A minibinder against a NifU C-terminal domain

An aspartate, its negative charge set beside a stretch of nonpolar helical surface, marked the binding site. The target was a bacterial NIF system FeS cluster assembly NifU C-terminal domain-containing protein. All structures and changes in binding came from computation, with none measured.

Target sequence: MKDRVEAAIKKIRPALVADGGDIELVSIEEGVVKVRLKGACSCCPHAAMTLKSGVERVLRNEIPEIKSVESVA

Starting binder: RRRRRIRERRRGRGVERFDVEEIIDEVADVAEDNPEPSYYIFQMRLGDEEYIVLARFKRRDRGRGRRYRVRLTFVNDDGEIVGRLEFEIEFEN

Structure prediction before any mutation:
């Protein structure tokens, strides 16, 4: 699972970097993928909610076993 | 909240291959359902190619209406930016 999650994040990261943000994988625990949003995309709780939802959909489309994606500080 | 308007459209390099009208509608739906979206990201497919689209929202409303400046960044499977598009969405109360 980790290798596929990192590959999917690699597809997402360039778009975030282009707008001054970044994303990194923190951990995967029992189907929950924990990521850290950095830079411009991390500054607002509402931003985290909407972006998290989109990231979750992209990851689950590639890796259906993922239960959820959560952002951490 | 079907009352929305695209006020300004700009095209970046590489967006000619995309159905930008359809993409704008999808992005506008996100802003309609989420008053403070800030960012949204999704995957799309064109033939054999897959793309990531990042939407960045900046709220620009005055008074009771909601208005967003939106920037779309299109990224291919190799991580290359292949296009950008900027436009505004306005919602009325």
């Amino acid at each position: 699972m980790k290798d596929r999650v990192e590959a999917a994040i690699k597809k997402i990261r360039p778009a975030l970097v282009a707008d001054g943000g970044d994303i990194e994988l923190v951990s995967i625990e029992e189907g929950v993928v924990k990521v850290r949003l950095k830079g411009a995309c991390s500054c607002c709780p509402h931003a985290a909610m909407t972006l998290k939802s989109g990231v979750e959909r992209v990851l689950r489309n590639e890796i259906p076993e993922i239960k959820s994606v959560e952002s951490v500080a | 909240r079907r009352r929305r308007r695209i006020r300004e459209r700009r095209r970046g390099r590489g967006v000619e291959r995309f159905d930008v009208e359809e993409i704008i509608d999808e992005v506008a739906d996100v802003a309609e359902d989420n008053p403070e979206p800030s960012y949204y990201i999704f995957q799309m497919r064109l033939g054999d190619e897959e793309y990531i689209v990042l939407a960045r929202f900046k709220r620009r409303d005055r008074g009771r209406g909601r208005r967003y400046r939106v920037r779309l960044t299109f990224v291919n499977d190799d991580g290359e930016i292949v296009g950008r598009l900027e436009f505004e969405i306005e919602f009325e109360n």

The 93-residue binder laid its sheet against the target. Binder R71 and R84 formed salt bridges with that aspartate, D19, while binder I41 lay on target I12, L51, G54 and V55. Each step mutated the reference, the best binder so far, and was compared with it.

Step 1. With Y39→N, L54→Q and G79→F, the binder was predicted to bind much more weakly. No reliable pose emerged. On the sheet, Y39 had covered target A40, C41 and L51, and L54 had covered target A15, L16 and D19; loop residue G79 had only grazed target P14. Polar amides plausibly suited the largely nonpolar patches poorly, though the mutations were not separated.

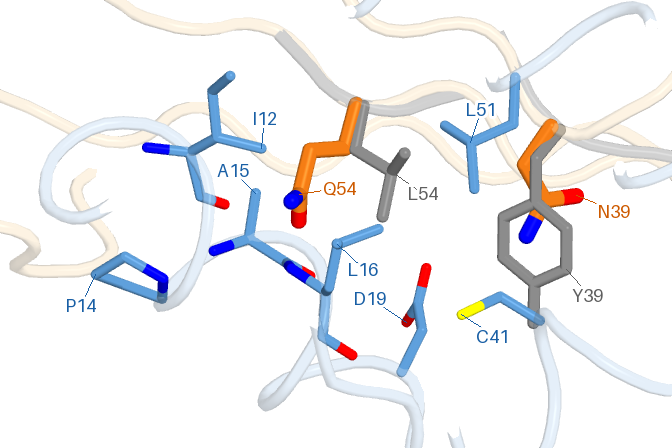
Y39→N and L54→Q overlaid on the earlier pose near target A15, L16, D19, C41 and L51, with old side chains gray, new ones orange and target residues blue. Each close-up shows one of several predicted models, with close polar atoms joined by dashes; the discussion ignores those that don't recur across predictions.

Step 2. Y39→F with Q43→G also gave much weaker predicted binding. The complex again could not be placed with confidence. Y39 lost its hydroxyl, and Q43 the amide that had hydrogen-bonded to target N61 and E62. Glycine may also have loosened the second strand, which carried both.

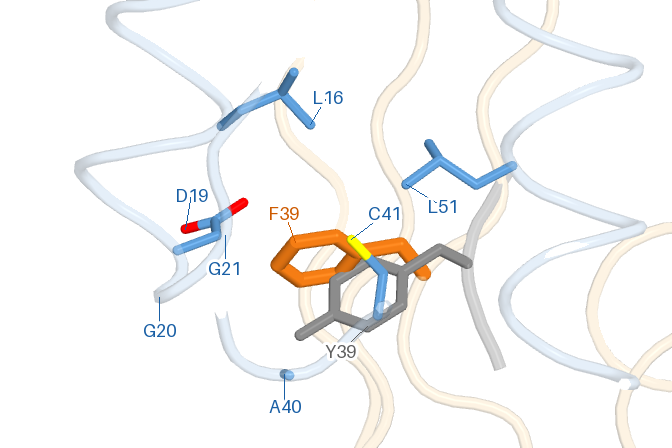
Y39→F near target D19, A40, C41 and L51.

Step 3. The S38→A, I41→L variant was predicted to bind more tightly. In the loop, A38 stayed against target A47. On the second strand, L41 exchanged target L51 for V58 and added a backbone hydrogen bond to target R57, while binder Y39 gained a hydrogen bond to target D19. Leucine's different branching perhaps seated the strand better, though either mutation could have helped. Both entered the reference.

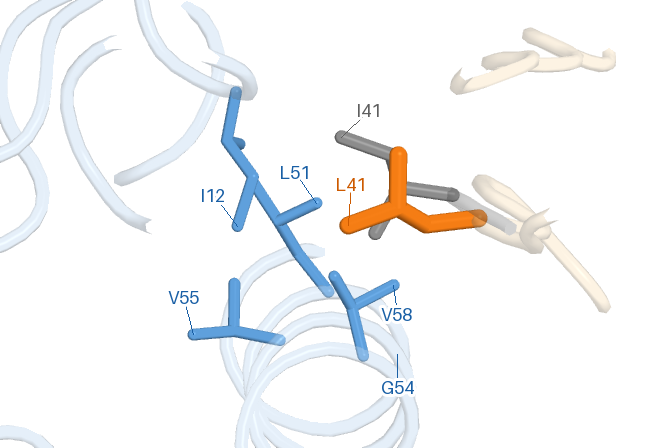
I41→L among target I12, L51, G54, V55 and V58.

Step 4. Y40→F and T73→I left predicted binding about the same. F40 rested on target R57 as the tyrosine had, suggesting that the ring sufficed. On the fourth strand, I73 reached target A18 where threonine had no steady contact, without net benefit. Neither was kept.

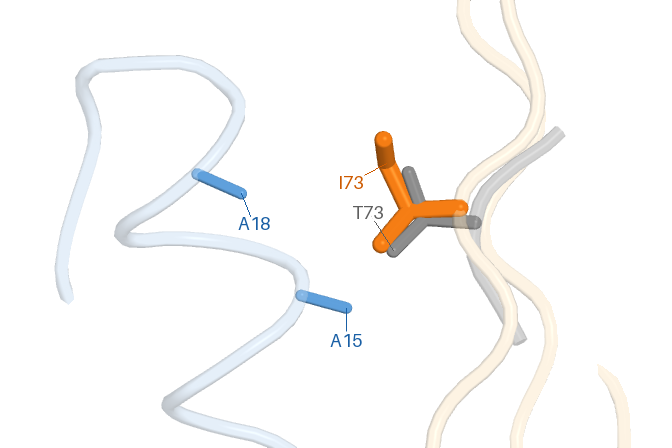
T73→I beside target A15 and A18.

Step 5. Y39→M with G79→V was predicted to bind more weakly. Methionine still touched target C41 and L51 but lost tyrosine's contacts with target A47 and D19, including the hydrogen bond to the aspartate. Valine added packing on target K11 and P14, which apparently did not compensate. The reference stood.

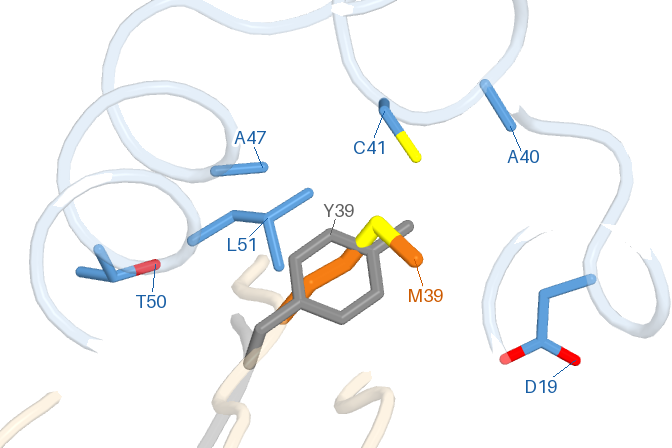
Y39→M near target D19, C41, A47, T50 and L51.

Step 6. For V15→I, E36→Y and Q43→P, the prediction was tighter binding. Binder position 15 stayed clear of the target. Y36 lay against target H46, losing glutamate's backbone hydrogen bond but offering an aromatic partner. P43 traded glutamine's hydrogen bonds to target N61 and E62 for packing on target R57 and N61, so those bonds seemed dispensable. All three joined the reference, their separate contributions unknown.

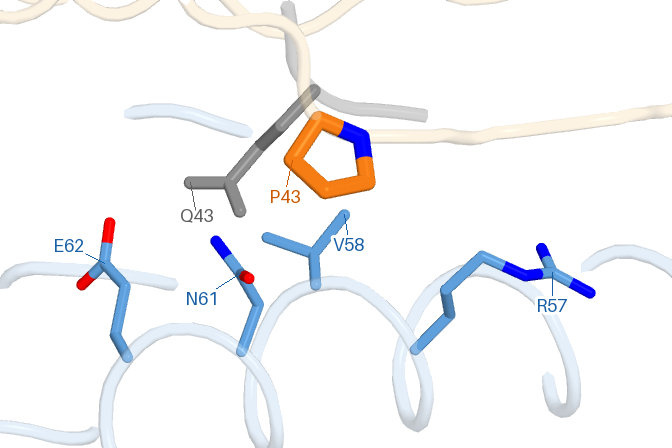
Q43→P beside target R57, V58, N61 and E62.

Step 7. F42→L, P43→L and L54→I produced a binder predicted to bind much more weakly. Position 42 lost its faint touch on the target, L43 shifted from target R57 to V58 while keeping N61, and I54 stayed on target A15. Binder I52 lost target V58. These modest shifts hardly explained so large a drop.

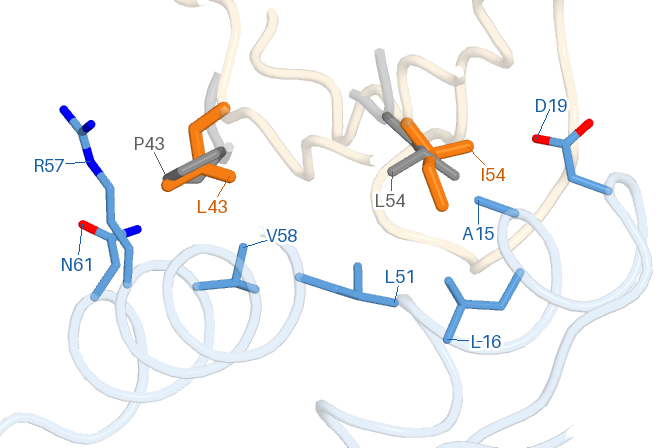
P43→L and L54→I near target A15, L16, R57, V58 and N61.

Step 8. Combining G79→W and R84→I led to much weaker predicted binding. Tryptophan pressed on target K11, which glycine had only brushed, and fifth-strand position 84 lost its marginal contact with target A18. Farther off, binder P37 lost its backbone hydrogen bond to target T50, and binder Y40 left target R57. The bulky ring may have nudged the binder out of place.

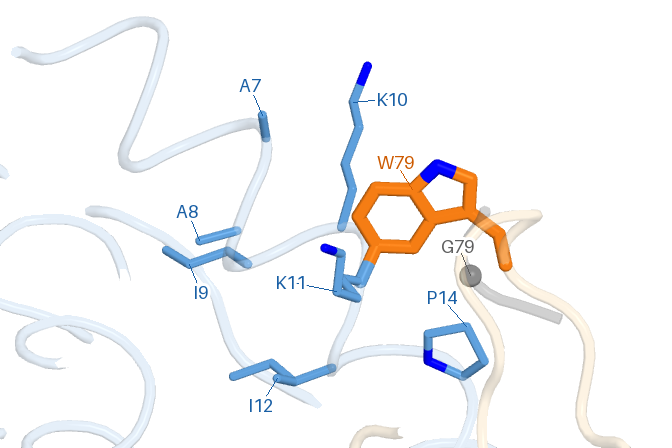
G79→W near target K10, K11, I12 and P14.

Step 9. The P37→N, R84→Q pair was predicted to bind more weakly. N37 merely skimmed target C44, H46 and A47, without the backbone hydrogen bond to target T50, and binder A38 came off target A47. Q84 made no steady contact. Proline's rigid ring had probably held the loop in position.

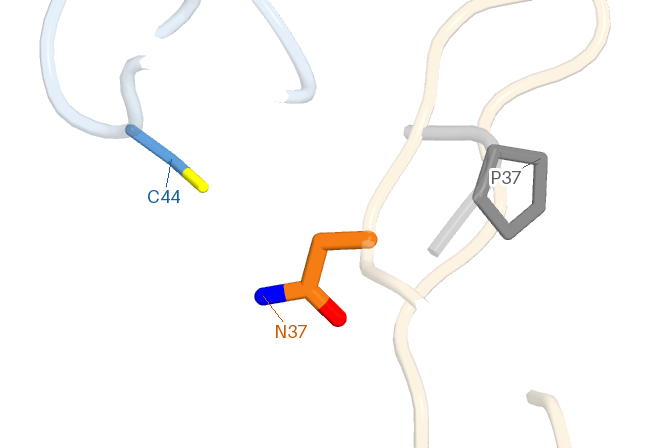
P37→N near target C44, with the old binder overlaid on the new pose.

Step 10. A38→V together with Y39→F weakened predicted binding. Valine kept alanine's contacts with target H46 and A47. Phenylalanine held target C41, A47 and L51 and added A40 but, lacking a hydroxyl, lost target D19. As with methionine, that missing hydrogen bond was a likely cost, though valine's extra bulk could also have mattered.

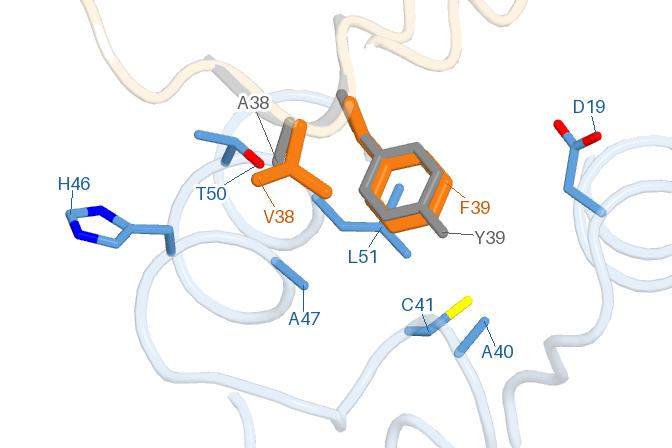
Y39→F and A38→V near target D19, C41, H46, A47 and L51.

Step 11. With Y36→L and V75→D, binding was predicted to be much weaker. L36 swapped ring packing on target H46 for a backbone hydrogen bond. On the fourth strand, D75 stayed on target A15 and hydrogen-bonded to its backbone, but put a charge on nonpolar surface, probably at a cost in shed water. Binder P37 also lost its bond to target T50.

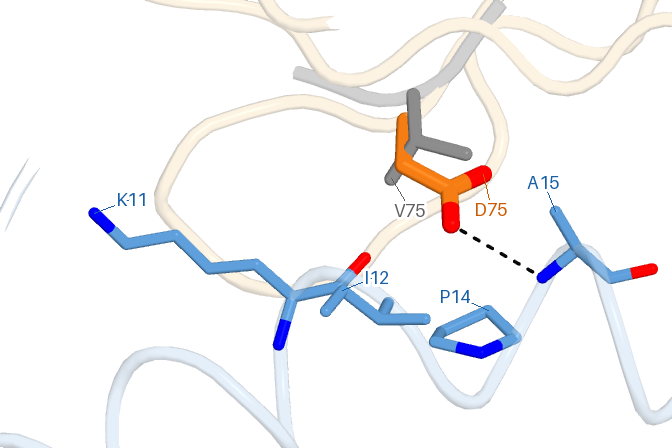
V75→D near target K11, P14 and A15.

Step 12. P37→G, A38→P and G79→A gave a variant predicted to bind more weakly. G37 lost the hydrogen bond to target T50, and P38 kept target A47 but not H46. A79 gained packing on target K10 and K11. Moving the proline along by one residue apparently failed to preserve the loop's fit.

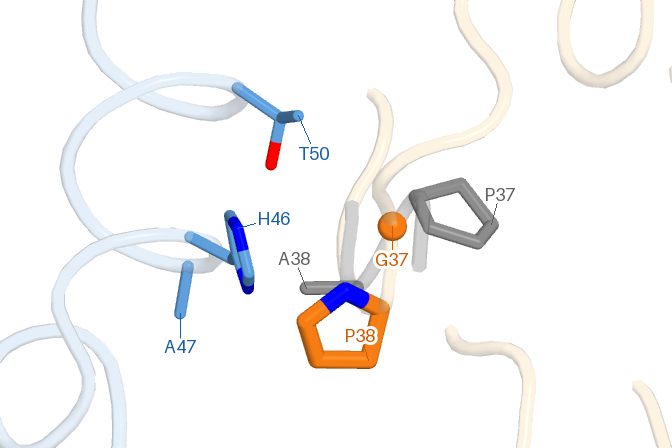
P37→G and A38→P beside target H46, A47 and T50.

Step 13. The D25→R, E92→L binder was predicted to bind more tightly. Neither position, one in the first helix and one near the C-terminus, touched the target steadily before or after, so contacts offered no explanation. Removing two negative charges might have acted through the fold or long-range electrostatics. Both were carried into the reference.

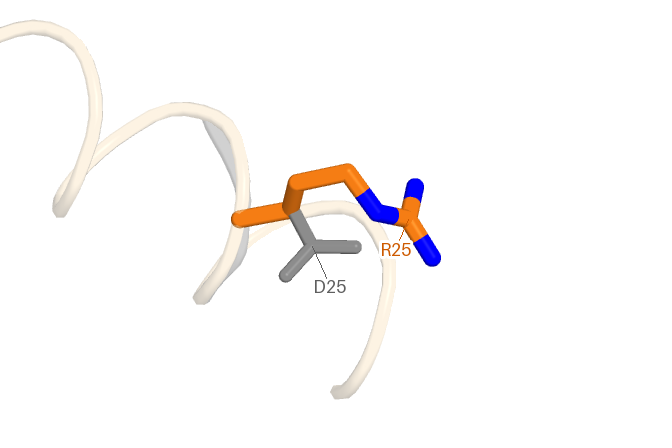
D25→R, with no target residue near enough to be drawn.

Step 14. P37→F plus V75→T made predicted binding much weaker. F37 leaned on target T50 but lost the backbone hydrogen bond, like the other replacements for this proline, and binder A38 left target H46. T75 only grazed target K11 and A15, where valine had packed on A15. Like aspartate, it may have been too polar there.

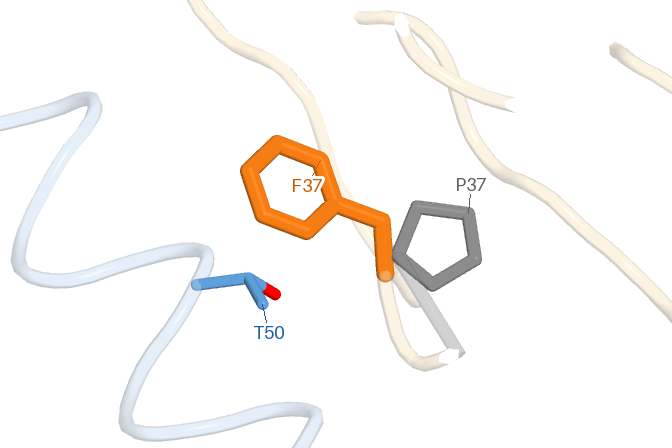
P37→F beside target T50.

Step 15. Y40→F paired with L46→F was predicted to bind much more weakly. F40 still lay on target R57, and position 46, on the second strand, stayed off the target. Yet binder R71 lost its salt bridge to target D19, and binder A38 lost target H46. Since Y40→F had seemed harmless in step 4, the larger F46 may have disturbed the binder's own packing.

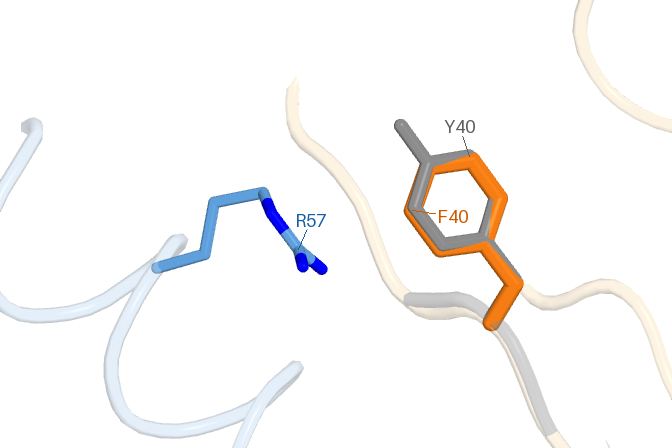
Y40→F against target R57.

Step 16. For P37→N with L54→N, weaker binding was predicted. N37 again lacked the bond to target T50, and N54 only brushed target A15, L16 and D19, where leucine had packed on A15. Binder A38 slid from target H46 and A47 to T50, and the hydrogen bond from binder Y39 moved to the backbone of target D19. Both patches seemed to have loosened.

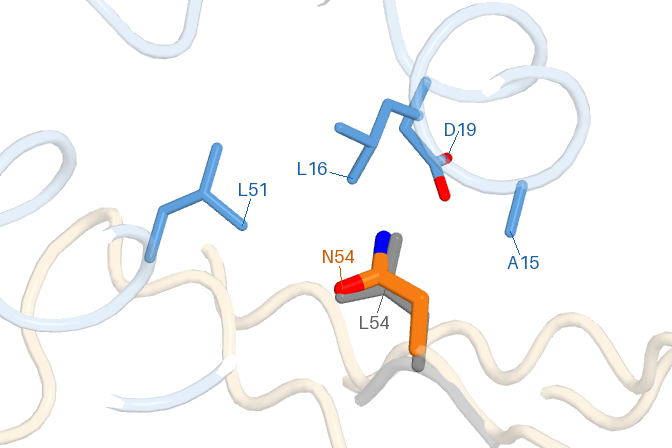
L54→N near target A15, L16, D19 and L51.

The best design was the reference from step 13, carrying V15→I, D25→R, E36→Y, S38→A, I41→L, Q43→P and E92→L. It had a confidently modelled interface and was predicted to bind much more tightly than the start.

Final binder: RRRRRIRERRRGRGIERFDVEEIIREVADVAEDNPYPAYYLFPMRLGDEEYIVLARFKRRDRGRGRRYRVRLTFVNDDGEIVGRLEFEIEFLN

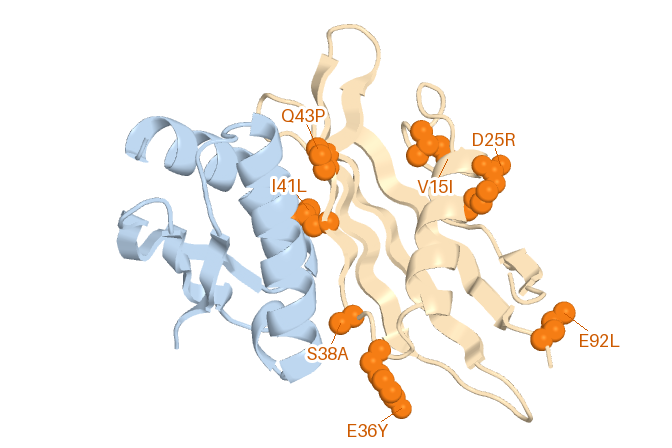
The final complex, with the target pale blue, the binder pale orange and side chains that differ from the start as orange spheres.

The predictions favored an interface centred on binder positions 36 to 43, although mutations always came in groups and individual preferences remained inferences. The favored loop had an aromatic Y36 on target H46, a rigid P37 with its backbone bonded to target T50, and a small A38 on target A47. Binder Y39 supplied a ring for target C41 and L51 and a hydroxyl for target D19, which also paired with binder R56 and R71. Binder L41 covered the nonpolar patch of target I12, L51, G54, V55 and V58. An aromatic ring at binder 40 and proline at 43 met target R57, while nonpolar binder L54 and V75 covered target A15.

The predictions argued against replacing binder P37 or Y39, placing polar side chains at 54 or 75, or adding bulk at 46 or 79, even where a mutation brought a new contact.